# Nanobody mutations against a bacterial galactosyldiacylglycerol synthase

The target is a bacterial galactosyldiacylglycerol synthase, possibly a single domain of it.

Target sequence: MITLKNKDTSETIGEITEAQLQFLRDQLEEESLEDNNYWLNRAMLEVLREQGADAELLKLLESAMASKDDIEIEW

Starting nanobody, numbered sequentially: EVQLVESGGGLVQAGGSLRLSCAASGFTGIPEYTYWYRQAPGKEREWVAAISRRGRLYYADSVKGRFTISRDNSKNTVYLQMNSLKPEDTAVYYCNVVDRDSSGRMREYWGQGTQVTVSS

This is the structural model for those sequences.
């Protein structure tokens, strides 16, 4: 299991599997190969849904974003 | 200083086409993401399309098959080709660029918008 955190607040978002992390890597772009973070906005959540992200991953990310327009996650 | 200038809006009849441009200046490279959003009067702003630094293309369901986002890196310009326009596409269209500043923090930049009006 991999622990996701909010990069700005250092709060724990939750835990994801290696397969779920790989899905994020397949769909999203990091700034460099050494970075372990992604910036997400609501448009990117819709993209992930359309690309077949599982419901648990989407719930985790949606809950972490809550009422905000974006979030930066890190692991 | 970063600046974004949208252009190409106008009045067009339903079924017609328009090509919007978002010219960017002040960036040192290709931005991490460039988005098109739109906002109709009295409605919330909604996302339309996006292009990533590496050229991945993303579309909202409401515009798939009708709109095409593209980029010309030699001109630092992102385009939105809008075909088969419908009256419900009437809105101010905004360019939004997202990139990291020198401190590594994500920053958003917005243009002033360009009006698209589709008449029946």
């Amino acid at each position: 299991m991999i622990t996701l955190k909010n990069k700005d607040t250092s709060e724990t978002i939750g835990e994801i599997t290696e397969a779920q992390l790989q899905f994020l890597r397949d769909q999203l772009e990091e700034e460099s190969l050494e970075d372990n973070n992604y910036w997400l906005n609501r448009a990117m959540l819709e993209v992930l849904r359309e690309q077949g992200a599982d419901a648990e991953l989407l719930k985790l990310l949606e809950s972490a974003m809550a009422s905000k327009d974006d979030i930066e996650i890190e692991w | 200083e970063v600046q974004l200038v949208e252009s190409g809006g106008g009045l067009v009849q339903a079924g017609g086409s328009l090509r919007l441009s978002c010219a960017a200046s002040g960036f040192t490279g290709i931005p991490e993401y460039t988005y098109w959003y739109r906002q109709a009067p009295g409605k919330e702003r909604e996302w339309v399309a996006a292009i990533s630094r590496r050229g991945r293309l993303y579309y909202a369901d409401s515009v798939k098959g009708r709109f095409t986002i593209s980029r010309d890196n030699s001109k630092n310009t992102v385009y939105l080709q809008m075909n088969s326009l419908k009256p419900e596409d009437t809105a101010v269209y905004y360019c939004n660029v997202v990139d990291r500043d020198s401190s590594g923090r994500m920053r958003e930049y917005w243009g002033q918008g360009t009006q698209v009006t589709v008449s029946s």

All structures and binding effects here are computational predictions, with no experimental measurements behind them.

## CDR3 and the target's helical face

Round 1, p.Arg100Asn, is predicted to weaken binding. In the starting design, CDR3's Arg100 lies against target Glu31 and forms salt bridges with it and Glu72. Asparagine is shorter and neutral, so it probably cannot serve this acidic patch, though the variant gives no reliable pose to inspect.

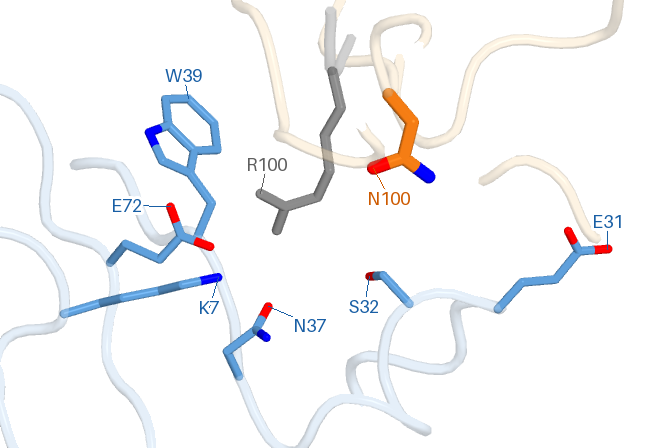
p.Arg100Asn near target Glu31 and Glu72, with the old side chain gray, the new one orange and target residues blue. Each close-up shows one of several predicted models, with close polar atoms joined by dashes; a bond that most other predictions lack is treated as absent in the text.

Round 2, p.Tyr59Ala, scores above the starting design and becomes the parent, the best design so far. This CDR2 position only grazes target Glu50 with either side chain. Framework Asp61 now rests against Glu50, but the contacts offer no clear explanation for the gain.

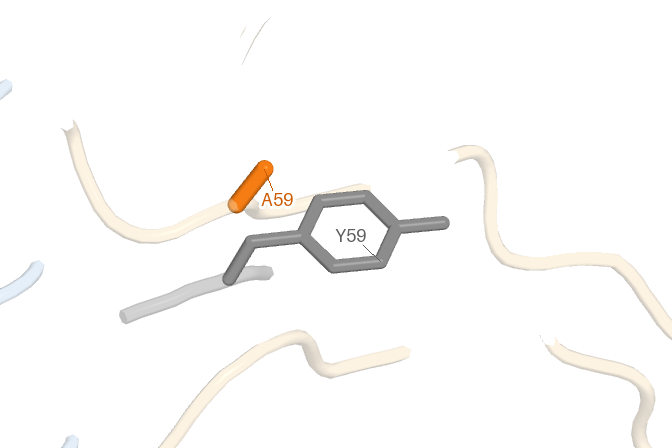
p.Tyr59Ala, with no target residue near enough to be drawn.

In round 3, p.Tyr35Met gives a better predicted binder and is kept. CDR1's Tyr35 touched Ala43 and Met44 of the target helix, while methionine retains Met44. Framework Tyr37 gains a hydrogen bond to target Asn41, and binder Glu32 moves against the like-charged target Glu31. A slimmer, flexible side chain may let this surface settle more comfortably.

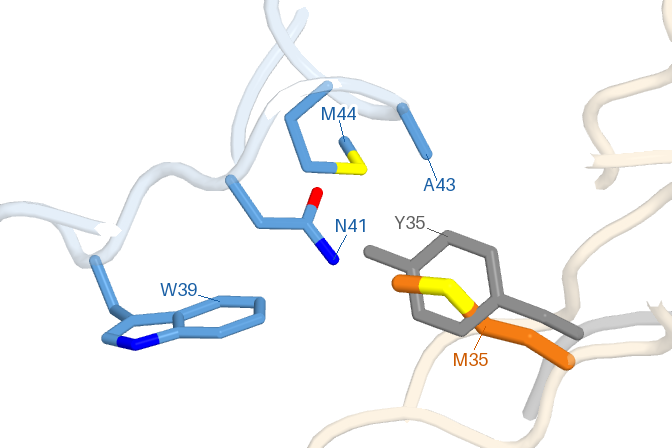
p.Tyr35Met beside target Trp39, Asn41, Ala43 and Met44.

With p.Arg100Tyr in round 4, predicted affinity is far lower, and no dependable pose emerges. Tyrosine has bulk but cannot replace arginine's salt bridges to target Glu31 and Glu72. As with asparagine, the missing positive charge is the likely cause.

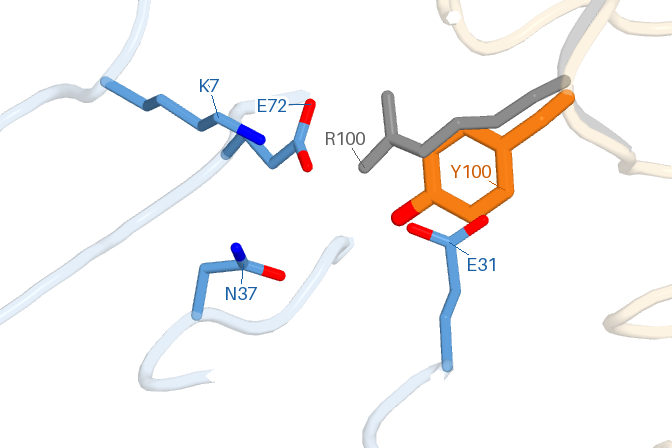
p.Arg100Tyr laid onto the parent's pose, near target Lys7, Glu31, Asn37 and Glu72.

## CDR2 along the target's Arg25–Glu29 stretch

Round 5, p.Ser52Thr + p.Arg56Asp + p.Val98Ala, is predicted to strengthen binding, and all three mutations carry forward. Thr52 keeps serine's hydrogen bond to target Glu29 and adds packing against it. Asp56 gives up arginine's hydrogen bond to the target Asp26 backbone, while Ala98 in CDR3 still touches target Trp39.

CDR1 also shifts: Glu32 leaves target Glu31 for Glu29, and Tyr33 now lies against Glu29 and hydrogen-bonds to its backbone. A closer fit around Glu29 may explain the gain, but no single mutation can be credited.

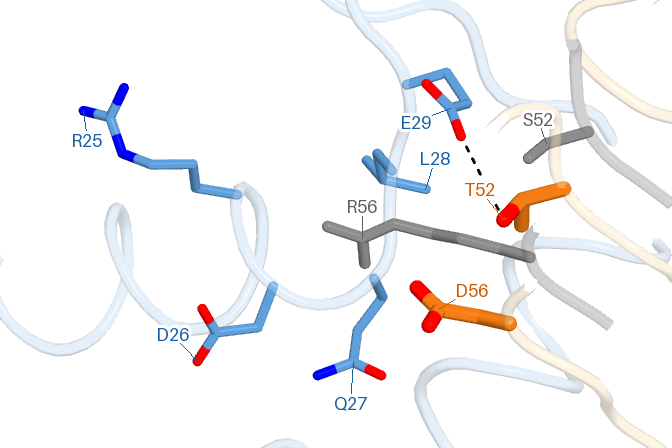
p.Ser52Thr and p.Arg56Asp beside target Arg25 through Glu29.

Round 6, p.Arg54Glu, scores far below the parent. Binder Arg54 hydrogen-bonds to the backbone of target Arg25, Asp26 and Leu28, and forms a salt bridge with Glu29. Glutamate cannot donate those bonds and would be expected to repel Glu29, although the variant's pose is too uncertain to show this.

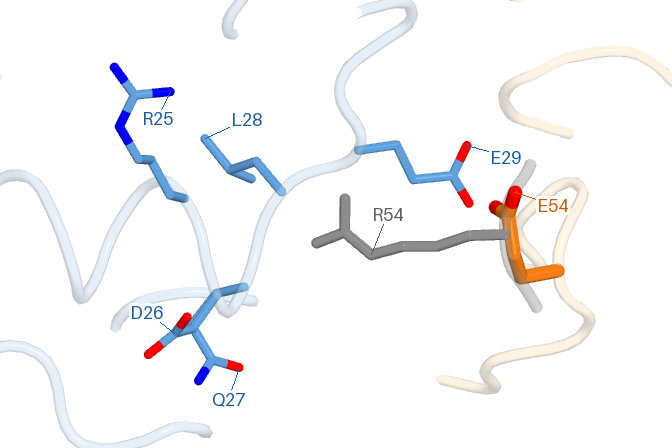
p.Arg54Glu beside target Arg25, Asp26, Leu28 and Glu29.

In round 7, p.Tyr58Asn makes a much poorer predicted binder. CDR2's Tyr58 hydrogen-bonds to target Gln27 and lies across Val47 and Gln51. Asparagine still touches Val47 and bonds to Gln51, but the Gln27 link goes, as do binder Asp61's packing and backbone hydrogen bond with target Glu50. Spanning these helices seems to need tyrosine's reach.

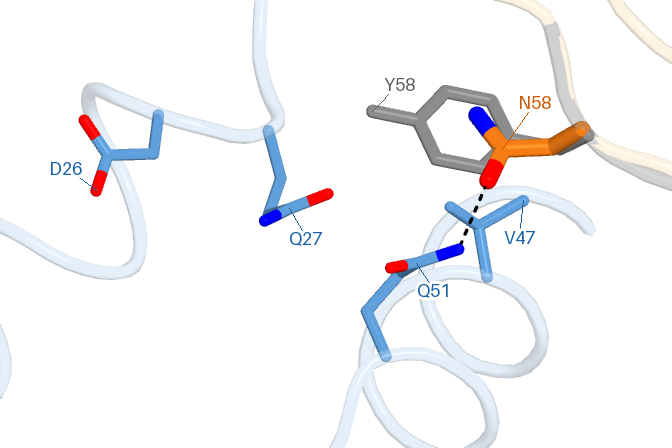
p.Tyr58Asn among target Gln27, Val47 and Gln51.

Predicted affinity is lower for p.Arg54Gln in round 8. Gln54 still rests on target Glu29 and bonds to it through its own backbone, but the salt bridge and the bonds to the target backbone disappear. The penalty is milder than with glutamate, plausibly because a neutral amide adds no repulsion.

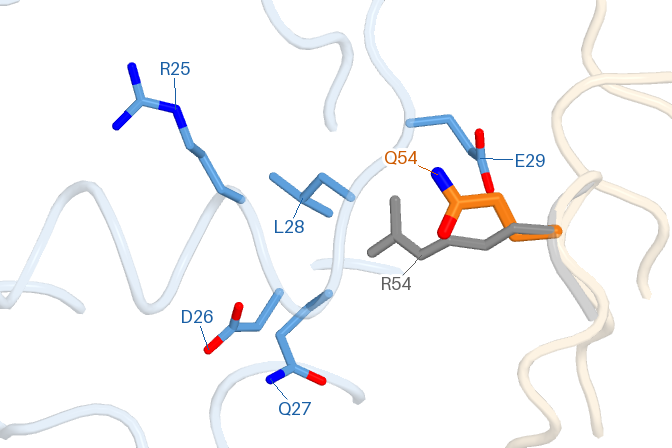
p.Arg54Gln beside target Arg25 through Glu29.

Round 9, p.Glu32Gln + p.Tyr58Phe + p.Ala98Ser, is predicted to weaken binding. Gln32 adds a hydrogen bond to the target Glu29 backbone, and Ser98 stays against target Trp39. Phe58 keeps the packing on target Val47 and Gln51 but, lacking a hydroxyl, loses the Gln27 bond. Binder Tyr33 and Arg53 stop packing against Glu29, binder Asp56 approaches its like charge, and the bond from framework Tyr37 to target Asn41 breaks. The loss cannot be assigned to any one mutation.

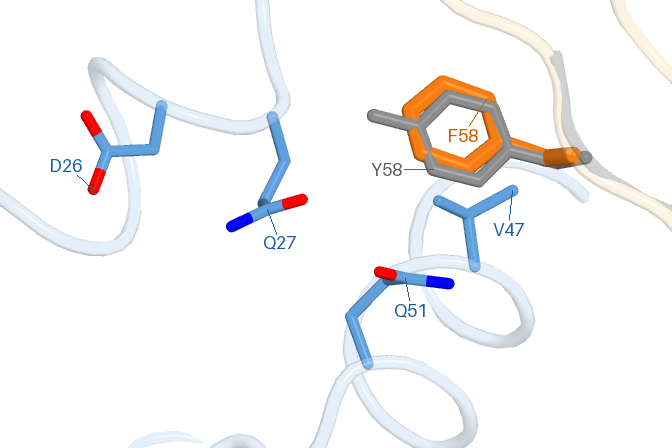
p.Tyr58Phe among target Gln27, Val47 and Gln51.

## Around target Trp39 and the acidic loop

In round 10, p.Glu108Asp scores well below the parent. CDR3's Glu108 lies against target Trp39, despite the nearby negative charge of target Asp70. Aspartate, one carbon shorter, hardly reaches the ring, and framework Tyr37 loses its bond to target Asn41. Since the charge is unchanged, length appears to matter.

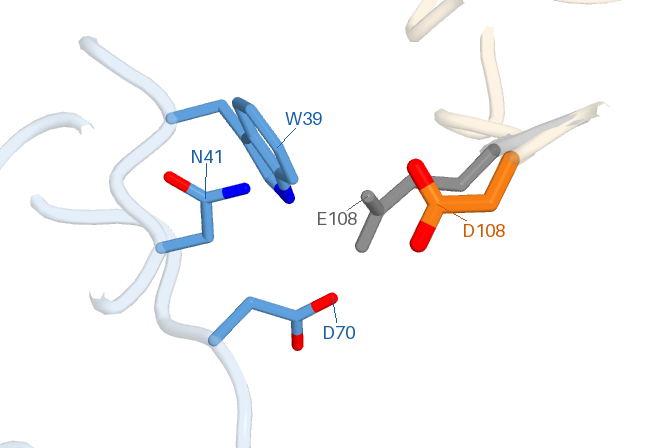
p.Glu108Asp near target Trp39, Asn41 and Asp70.

Round 11, p.Arg54Tyr, is predicted to weaken binding sharply. Tyrosine abandons arginine's contacts, instead touching target Glu30 and Glu31 and hydrogen-bonding to the latter. Binder Arg53 gains a salt bridge to Glu31, but both it and Thr52 lose their packing on Glu29, and Thr52 its hydrogen bond. The new contacts apparently cannot make up for releasing Glu29.

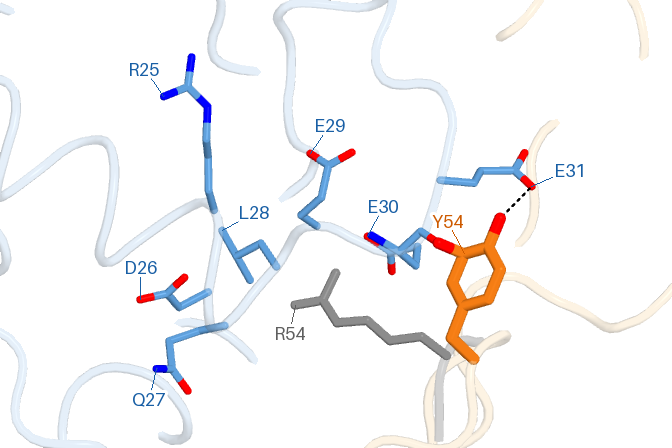
p.Arg54Tyr beside target Arg25 through Glu31.

For p.Tyr33Phe in round 12, predicted affinity is much lower. CDR1's Tyr33 packs against target Glu29, Trp39 and Met44 and hydrogen-bonds to the Glu29 backbone. Phenylalanine lacks only the hydroxyl, which suggests that this bond anchors the ring, but there is no trustworthy pose to confirm it.

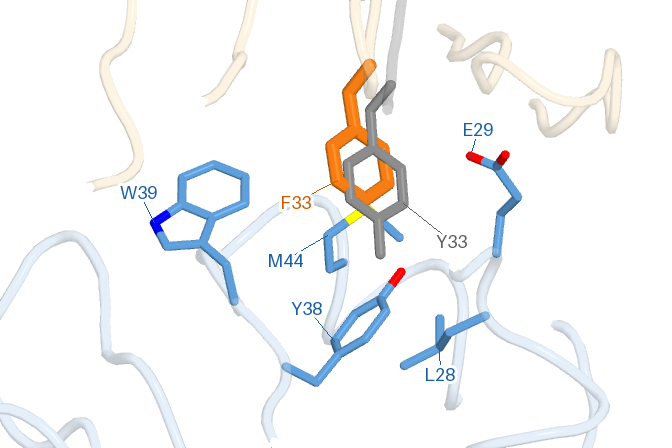
p.Tyr33Phe among target Glu29, Trp39 and Met44.

Round 13, p.Thr52Lys, yields a far poorer predicted binder. Lysine trades threonine's hold on target Glu29 for a salt bridge to Glu30 and a bond to the Gln27 backbone. Binder Glu32 and Tyr33 also lose their Glu29 contacts. The long side chain probably disturbs the fit, even though its charge suits the loop.

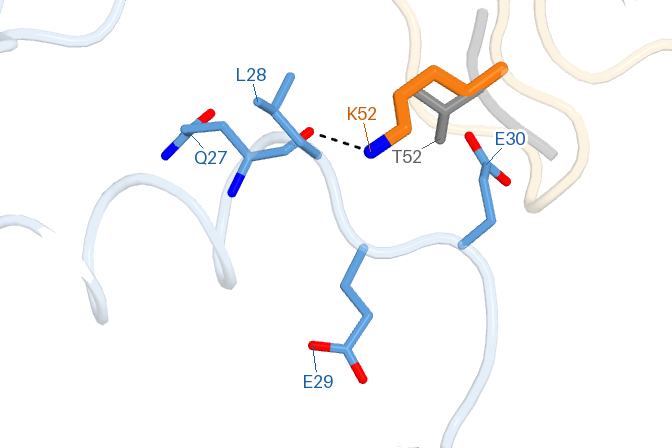
p.Thr52Lys beside target Gln27 through Glu30.

In round 14, p.Met106Trp scores far below the parent and cannot be placed with confidence. CDR3's Met106 rests against target Trp39. A large, rigid indole may not fit where the flexible methionine does.

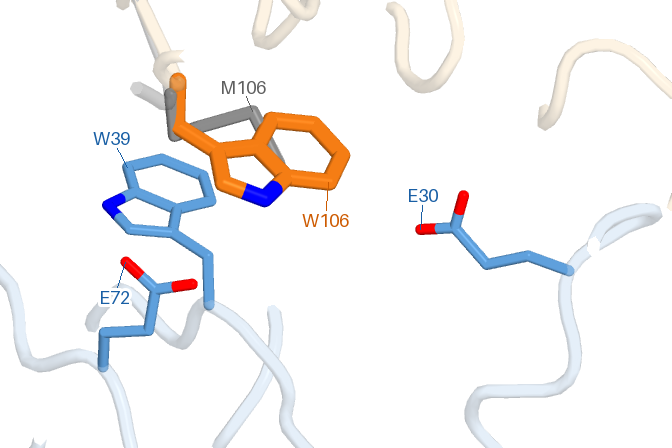
p.Met106Trp near target Glu30, Trp39 and Glu72.

## The CDR loops at target Glu29 and Glu31

Round 15, p.Glu32His + p.Arg54Leu + p.Arg100Lys, lowers predicted affinity greatly. His32 leaves target Glu29 and bonds to the Glu31 backbone. Leu54 still touches Glu29 but loses arginine's salt bridge and its bonds to the target backbone. Lys100 contacts target Glu31 but forms no salt bridge to Glu72. Binder Arg53 gains a salt bridge to Glu29, while binder Asp56 moves near that same negative charge. Earlier rounds make the loss of Arg54 a likely contributor, though the effects are not separated here.

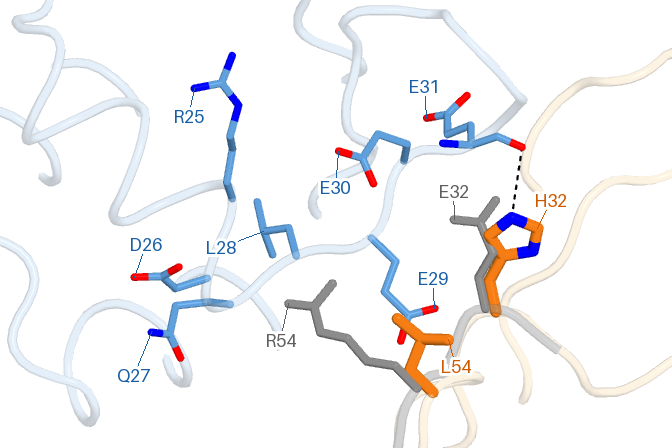
p.Glu32His and p.Arg54Leu beside target Arg25 through Glu31.

Round 16, p.Glu32Thr, is predicted to strengthen binding and is kept. Both side chains pack against target Glu29, so the contacts alone do not explain the gain. Removing a negative charge beside the target's Glu29–Glu31 loop plausibly eases repulsion.

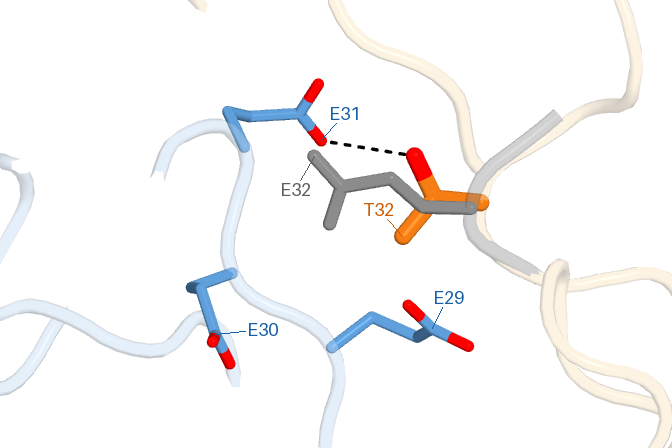
p.Glu32Thr beside target Glu29, Glu30 and Glu31.

## What this target wants

The round 16 design is the best overall, scoring far above the start with a confidently predicted interface. It carries p.Glu32Thr + p.Tyr35Met + p.Ser52Thr + p.Arg56Asp + p.Tyr59Ala + p.Val98Ala.

Final nanobody: EVQLVESGGGLVQAGGSLRLSCAASGFTGIPTYTMWYRQAPGKEREWVAAITRRGDLYAADSVKGRFTISRDNSKNTVYLQMNSLKPEDTAVYYCNVADRDSSGRMREYWGQGTQVTVSS

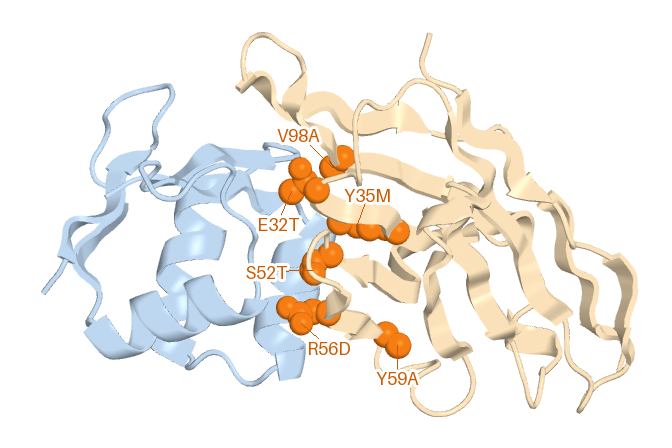
The final complex, with the target pale blue, the binder pale orange and side chains that differ from the start as orange spheres.

The predictions favor a binder that closes around target Glu29. That means a small, neutral threonine at position 32, a compact hydrogen-bonding residue at 52, and tyrosine with its hydroxyl at 33. Arginine is preferred at 54, for Glu29 and the adjoining backbone, and at 100, for target Glu31 and Glu72.

On the target's helices, the predictions favor binder Met35 against Ala43 and Met44, and binder Tyr58 reaching from Val47 and Gln51 to Gln27. Framework Tyr37 bonds to target Asn41, and framework Trp47 lies on the adjoining helix, though neither was varied. Target Trp39 is best met by long, flexible side chains, Met106 and Glu108, with a small alanine tolerated at 98.

The predictions argue against replacing Arg54 or Arg100, removing Tyr33's hydroxyl, shortening positions 58 or 108, and putting large side chains such as lysine at 52 or tryptophan at 106. Even against this acidic surface, a new salt bridge is not predicted to pay when it comes at the cost of the fit around Glu29.